Antibody mutations against a COG2929 protein

The antibody covered a surface of helices and strands, rich in charged side chains, on a COG2929 protein from an Anaerolineales bacterium. All structures and binding outcomes described here were computed, not measured.

Target sequence: MNEIYHYQGINFEWDAEKDYHNQKKHGVQFRSACDLFFDPFLMTDEDWFVEGERRHHVIGITKNWQIMFVAFVWRGETIRLISARIATNIERKRYERG

Starting antibody Fv: VH: QVQLQESGPGLVAPSQSLSITCTVSGFSLTGYSVNWVRQPPGKGLEWLGMIFEDGTIFYNSALKSRLSISKDNSKSQVFLKMNSLHTDDTARYYCARFDDDDLDYWGQGTTVTVSS VL: DIVLTQSPASLSASVGETVTITCRASGNIYLNLAWYQQKQGKSPQLLVYYVSKLADGVPSRFSGSGSGTQYSLKINSLQPDDFGSYYCQHMDVRRTTFGGGTKLEIK

Computed backbone of the complex, before any changes:
Amino acid sequence: MNEIYHYQGINFEWDAEKDYHNQKKHGVQFRSACDLFFDPFLMTDEDWFVEGERRHHVIGITKNWQIMFVAFVWRGETIRLISARIATNIERKRYERG
Amino acid sequence: QVQLQESGPGLVAPSQSLSITCTVSGFSLTGYSVNWVRQPPGKGLEWLGMIFEDGTIFYNSALKSRLSISKDNSKSQVFLKMNSLHTDDTARYYCARFDDDDLDYWGQGTTVTVSS
Amino acid sequence: DIVLTQSPASLSASVGETVTITCRASGNIYLNLAWYQQKQGKSPQLLVYYVSKLADGVPSRFSGSGSGTQYSLKINSLQPDDFGSYYCQHMDVRRTTFGGGTKLEIK
Repeated sequence: MNEIYHYQGINFEWDAEKDYHNQKKHGVQFRSACDLFFDPFLMTDEDWFVEGERRHHVIGITKNWQIMFVAFVWRGETIRLISARIATNIERKRYERG
Repeated sequence: QVQLQESGPGLVAPSQSLSITCTVSGFSLTGYSVNWVRQPPGKGLEWLGMIFEDGTIFYNSALKSRLSISKDNSKSQVFLKMNSLHTDDTARYYCARFDDDDLDYWGQGTTVTVSS
Repeated sequence: DIVLTQSPASLSASVGETVTITCRASGNIYLNLAWYQQKQGKSPQLLVYYVSKLADGVPSRFSGSGSGTQYSLKINSLQPDDFGSYYCQHMDVRRTTFGGGTKLEIK
């Protein structure tokens, strides 16, 4: 089931079962990860574009001071969340240096 | 309950084409990607390709010219086609769910034998 | 492209022994490494992900470690059910790569 979440002027979406799976595996709700997209220091881990629909990986910080690794795709102007987790120690260091 | 099941032709002649269907249940193809992996008898695992939830596809570069992956979200099915078969393509073919970290659920696999 | 080299290719051990299987990557894989177990005649099953995290239901006698290009799977106190093949796996945005496998046989 697709969930839609409007937050700070941006539409987010995700598969509800995938959000539940992500919570069990990583302890992160997709709703809580949306803050990351408003981090002015958001870091792209890899950014390969094929016209229109590519997975993006980003590292950023939420308002709760957690550094996260998030995978998403663009669906028009909507951000579709694919996975979200707390950054590893190596990923955290990359974010803090960059 | 998450399940994947492969269904294929069993025996196929060289130079012909192979088609395998992966039928999934307990999750939606709009939330997960699916990978194809094969294993020749007595050998290791070889990744063939993947199809993401948004329909983006990546193939093993060595096999790309002979492979086609597609899916039908409404039927909960993923399809693998391989053309120009050789006897070396004899293997057990698996589909596996990718949760954006790992291949967490695998089908039981279907054996395809390529022989005259 | 990343290549994963597993060693040893095969290993004989007795119940109760401790074994270590290694996986070397041709470049930095940033801890994106998983281990899969395949028992004879069965499908592979996820064992360890992100180097050291155990999948659900996996006994604590399994442990993974490593960083950079060098990774290991350790199995303490082998049980009869542990014999089979083990594969390391790396995934990036565009592909999945498996190691060549290690067959663990009863001595």

Residues are numbered sequentially along each chain. Each step mutated the best design so far, the current lead, and was compared with it.

1. Heavy-chain Phe27Thr, Tyr32His, Asp100Asn and Asp102Thr came first. Phe27 had grazed target Glu17, and Tyr32 had lain against Glu17, Lys18 and His21. Asp100 had formed salt bridges with target Lys18 and Arg55, and Asp102 with Lys25. The set was predicted to be damaging and was dropped. The variant could not be placed reliably, perhaps because it had lost acids facing a basic patch.

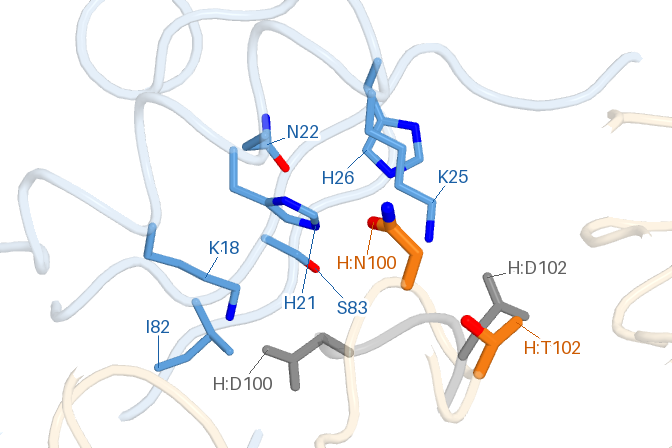
Heavy-chain Asp100Asn and Asp102Thr, overlaid on the earlier pose near target Lys18, Lys25 and Ile82, with old side chains gray, new ones orange and target residues blue. Only one of the repeated predictions is pictured each time, with dashes for its possible hydrogen bonds; the text follows the consensus of the predictions, so the two can differ.

2. Light-chain Leu31Tyr and Val93Ser replaced a leucine resting on target Ile90 and a valine with no lasting contact. The pair scored above the starting design and became the current lead. Tyr31 lay against target Thr88, while Ser93 brushed Val50 and Glu53. These modest contacts did not reveal which mutation helped.

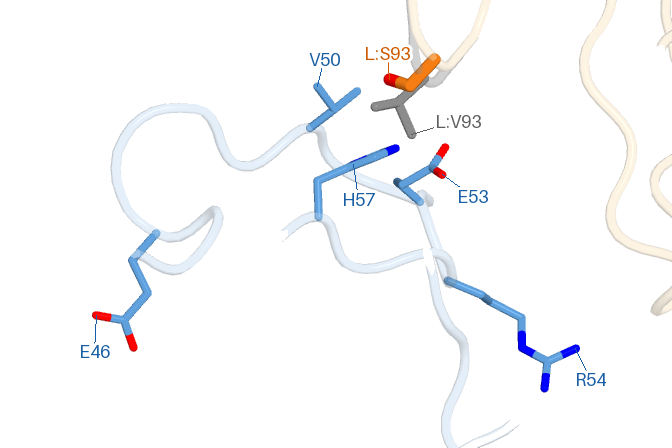
Light-chain Val93Ser near target Val50 and Glu53.

3. Heavy-chain Ile57Thr changed a CDR-H2 residue with no stable target contact. It was predicted to be tolerated, with about the same rank, and was not kept. Thr57 also stayed clear of the target, which probably explained the indifference, although light-chain Tyr31 and Ser93 gained hydrogen bonds to target Trp48.

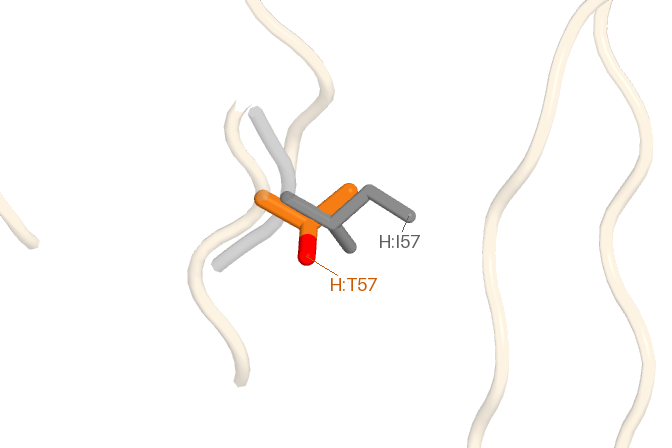
Heavy-chain Ile57Thr, with no target residue near enough to be drawn.

4. Heavy-chain Tyr32Gln and light-chain Tyr50Leu replaced tyrosines that had hydrogen-bonded to target Glu17 and Arg85, respectively. The variant ranked worse and was discarded. Gln32 hydrogen-bonded to target Lys18 but no longer covered the helix, and Leu50 touched Arg85 without a hydrogen bond. Either loss could have mattered.

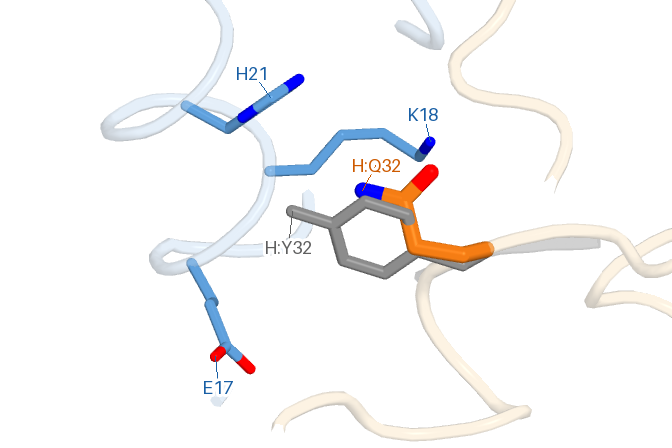
Heavy-chain Tyr32Gln beside target Glu17, Lys18 and His21.

5. Heavy-chain Phe52Trp and light-chain Arg94Tyr altered residues lying against target Arg55 and Val50, respectively. The result scored level with the current lead, which stayed. Trp52 added contact with target Glu53, and Tyr94 still met Val50. Largely preserved contacts may explain the tie.

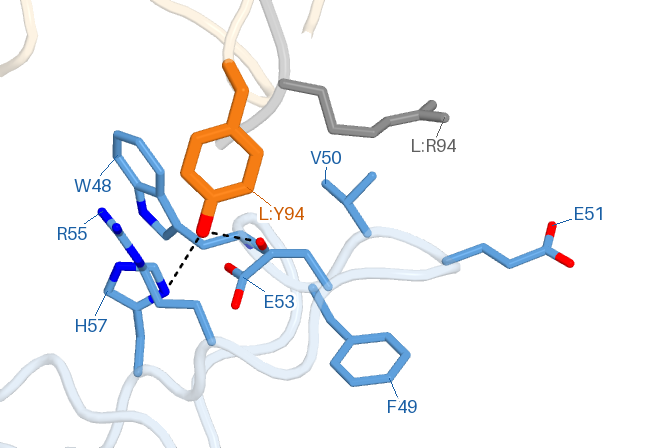
Light-chain Arg94Tyr near target Trp48, Val50 and Glu51.

6. Heavy-chain Gly26Lys and Thr56Ser were combined with light-chain Tyr31Val and Ser52Glu. Thr56 had skimmed target Gly52 and Arg54, Tyr31 had rested on Thr88, and the other two had lacked steady contacts. Predicted to be advantageous, all four were carried forward. Lys26 grazed target Glu17, Ser56 grazed Arg54, Val31 kept Thr88, and Glu52 remained free. Light-chain Tyr30 reached target Glu91, and heavy-chain Asp54 gained a backbone hydrogen bond to target Arg54. The benefit may therefore have been indirect.

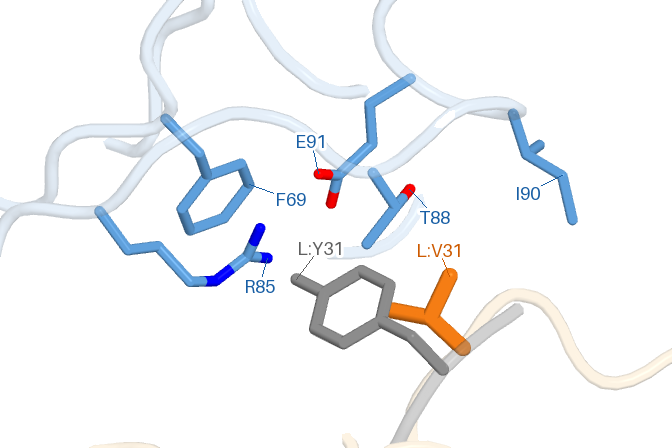
Light-chain Tyr31Val near target Thr88, Ile90 and Glu91.

7. Heavy-chain Tyr32Leu, Glu53Tyr and Ser56Asp came with light-chain Asn32Ile. Tyr32 had covered target Glu17, Lys18 and His21, and Glu53 had paired with Arg55 and touched Ile82. Ser56 and Asn32 had lightly touched target Arg54 and Trp48, respectively. This design scored below the current lead and was set aside. The pose shifted, Leu32 retained only target Lys18, Tyr53 made only faint contacts, and Ile32 made none that lasted. A new salt bridge from Asp56 to target Arg54 apparently could not compensate.

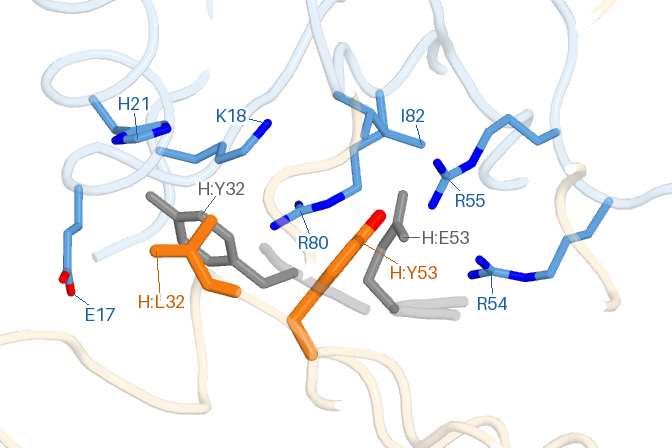
Heavy-chain Tyr32Leu and Glu53Tyr near target Lys18, His21, Arg55 and Ile82.

8. Heavy-chain Tyr32Ser and light-chain Tyr50Phe revisited the tyrosines bonded to target Glu17 and Arg85. The pair was predicted to be severely damaging and was rejected. Ser32 lost hold of the helix, while Phe50 lay against target Arg85 and Thr88 without its former hydrogen bond. Serine was probably too small to replace a ring, though the missing light-chain hydroxyl may also have counted.

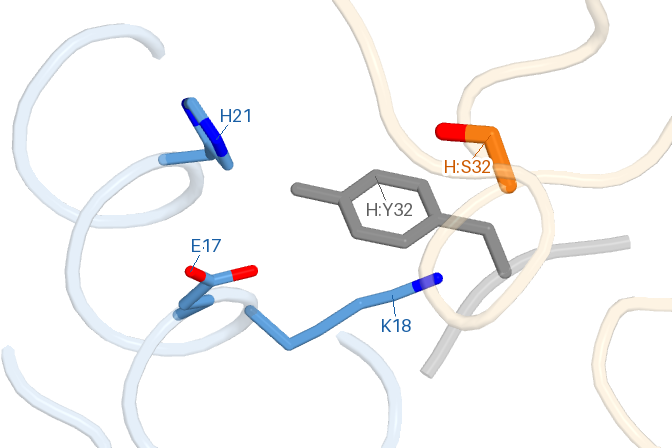
Heavy-chain Tyr32Ser with target Glu17, Lys18 and His21.

9. Heavy-chain Tyr32Phe, alone, removed the hydroxyl from the ring that had hydrogen-bonded to target Glu17. It ranked better and became the current lead. Phe32 still covered target Glu17, Lys18 and His21, suggesting that the large flat ring mattered more than its hydroxyl. Neighbouring contacts rearranged: heavy-chain Ser28 gained a backbone hydrogen bond to target Glu17, Asp54 paired with target Arg55, and Phe98 met target Trp48, while heavy-chain Thr30 and Gly31 lost backbone bonds.

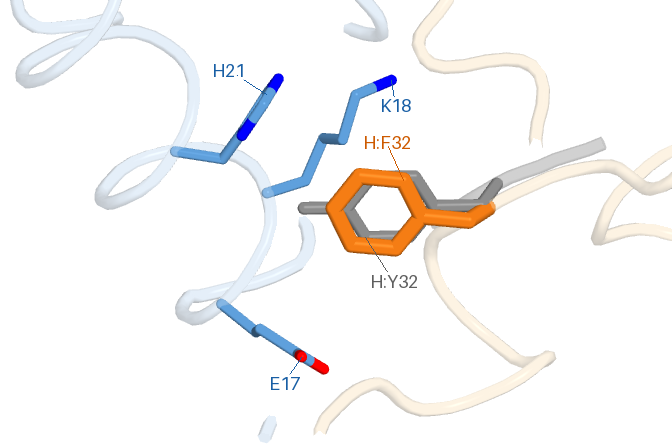
Heavy-chain Tyr32Phe beside target Glu17, Lys18 and His21.

10. Heavy-chain Asp100Gly removed an acid that had paired with target Lys18 and touched Ile82. Light-chain Ser93Asn replaced a serine hydrogen-bonded to the backbone of target Trp48. Together they scored below the current lead and were abandoned. In a shifted pose, Gly100 made only glancing contacts and Asn93 lay against target Arg55. Losing the charge pair, the backbone bonds or both plausibly explained the decline.

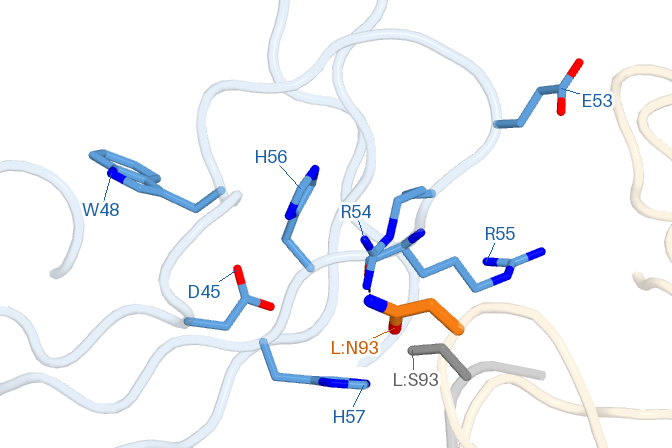
Light-chain Ser93Asn near target Trp48, Glu53 and Arg55.

11. Light-chain Val31Asn and Tyr49Gln came next. Val31 had touched target Ile90 and Glu91 and made a backbone hydrogen bond to Asp47, while framework Tyr49 had rested on Lys25. The variant ranked far worse and was not kept. Asn31 retained only target Ile90, and Gln49 scarcely reached Lys25. Polar amides probably covered isoleucine and the lysine's hydrocarbon stem less well.

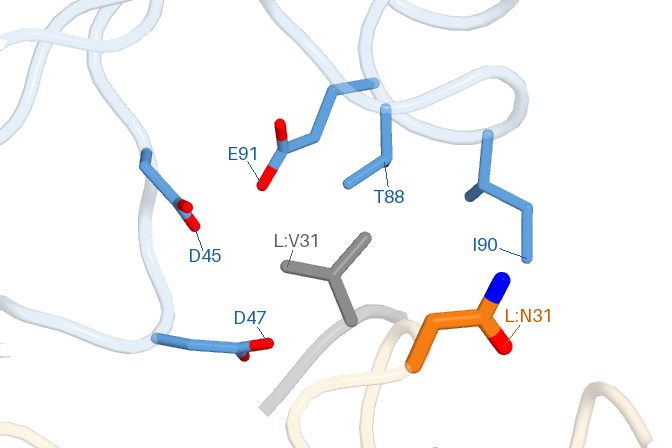
Light-chain Val31Asn near target Asp47, Ile90 and Glu91.

12. Heavy-chain Asp101Gly and light-chain Tyr30Gly removed two side chains. Asp101 had paired with target Lys25 and hydrogen-bonded to His26, and Tyr30 had contacted Glu46, Asp47 and Arg94. The design scored far below the current lead and was dropped. Gly101 merely brushed target Trp48, and Gly30 brushed Asp47. Both sites had lost their grip, and the added flexibility of glycine may have compounded this.

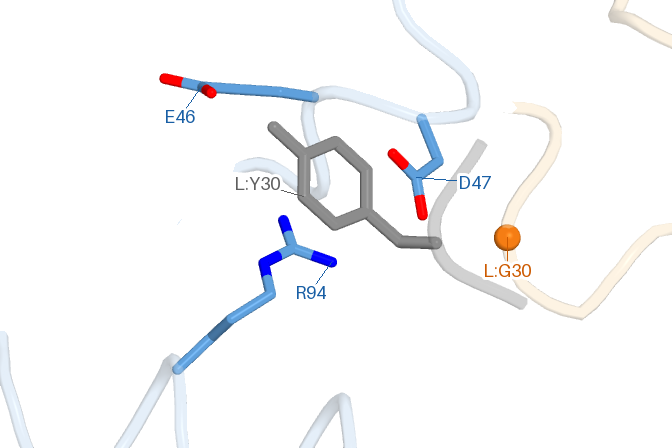
Light-chain Tyr30Gly with target Glu46, Asp47 and Arg94.

13. Heavy-chain Gly31Leu and Asp54Gly were joined by light-chain Lys53Phe. Gly31 had grazed target Asp15 and Lys18, Asp54 had formed salt bridges with Arg54 and Arg55, and Lys53 had lacked a stable partner. The trio was predicted to be advantageous and became the current lead. The pose shifted. Leu31 lay against target Asp15 and Glu17 and made a backbone hydrogen bond to Lys18, Gly54 made one to Glu51, and Phe53 covered Ile86 and Thr88. The added packing may have outweighed the lost salt bridges.

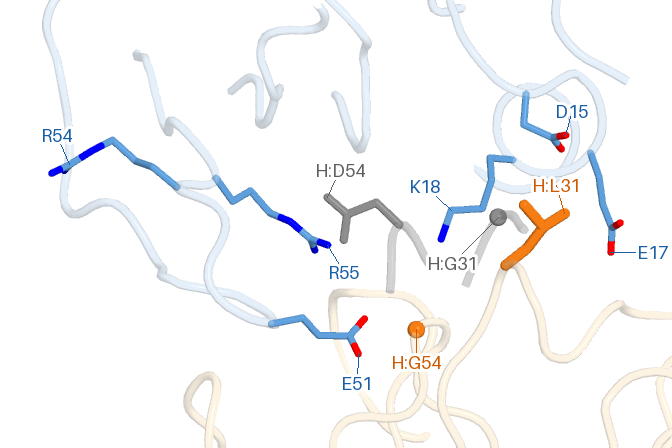
Heavy-chain Gly31Leu and Asp54Gly near target Asp15, Glu17, Glu51 and Arg55.

14. Heavy-chain Phe52Trp returned, with heavy-chain Phe58Asn. Phe52 by then rested on target Val50 and Glu51, while Phe58 had no lasting contact. The pair ranked better and was carried forward. Trp52 kept the same partners, and Asn58 stayed clear of the target. The larger ring may have suited the shifted pose better than that of step 5, but its partner mutation also differed, and the contacts did not settle the cause.

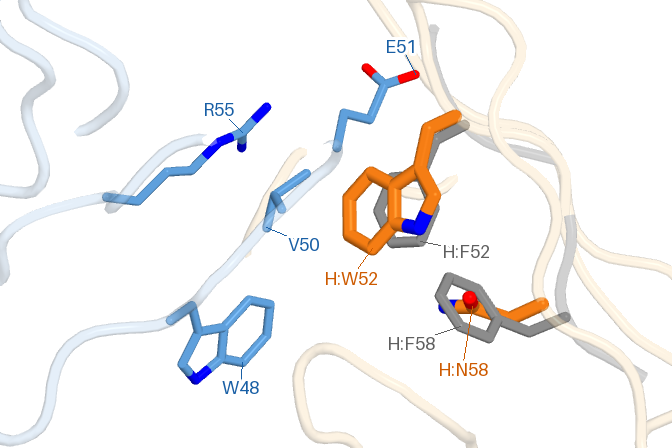
Heavy-chain Phe52Trp and Phe58Asn with target Val50, Glu51 and Arg55.

15. Heavy-chain Gly55His changed a residue whose backbone had bonded to target Glu51, and light-chain Val31Tyr enlarged one touching Thr88, Ile90 and Glu91. The pair was predicted to be damaging, so the current lead stood. His55 preserved the backbone bond, but Tyr31 kept only target Ile90, and light-chain Tyr30 lost target Asp45, Ile90 and Arg94 while gaining Glu46. Tyrosine had been acceptable in step 2, so any crowding probably depended on the later pose.

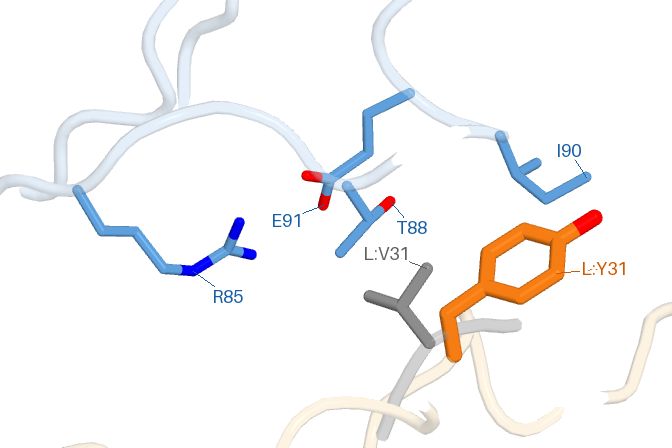
Light-chain Val31Tyr near target Thr88, Ile90 and Glu91.

The best design overall came from step 14. It ranked far better than the start and had a confidently predicted interface.

Final sequence: VH: QVQLQESGPGLVAPSQSLSITCTVSKFSLTLFSVNWVRQPPGKGLEWLGMIWEGGSINYNSALKSRLSISKDNSKSQVFLKMNSLHTDDTARYYCARFDDDDLDYWGQGTTVTVSS VL: DIVLTQSPASLSASVGETVTITCRASGNIYVNLAWYQQKQGKSPQLLVYYVEFLADGVPSRFSGSGSGTQYSLKINSLQPDDFGSYYCQHMDSRRTTFGGGTKLEIK

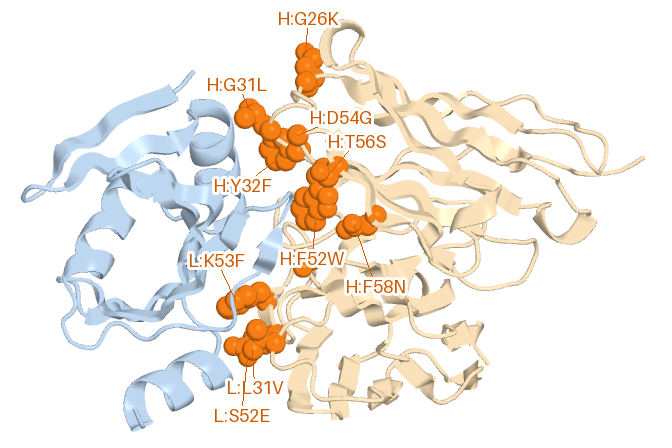
The final complex, with the target pale blue, the binder pale orange and side chains differing from the start shown as orange spheres.

The predictions favored an acidic CDR-H3, heavy-chain Asp99 to Asp102, facing target Lys18, His21, Lys25, His26 and Arg55. Beside it, heavy-chain Leu31 and Phe32 covered the helix around target Lys18. Phenylalanine at heavy-chain 32 was the only gain traced to a single mutation, so the other preferences remained inferences. Target Val50 and Glu51 suited an aromatic residue at heavy-chain 52, followed by a small-residue turn, Gly54 to Ser56, offering hydrogen bonds.

On the light chain, the predictions favored Tyr30 and compact Val31 around target Ile90, Ser93 beside target Trp48, and aromatic rings at 49, 50 and 53 against target Lys25, Arg85 and Ile86, respectively. They argued against neutralizing the CDR-H3 acids, trading contacting rings for small or flexible side chains, and placing a polar amide or, in the final pose, a bulky ring at light-chain 31.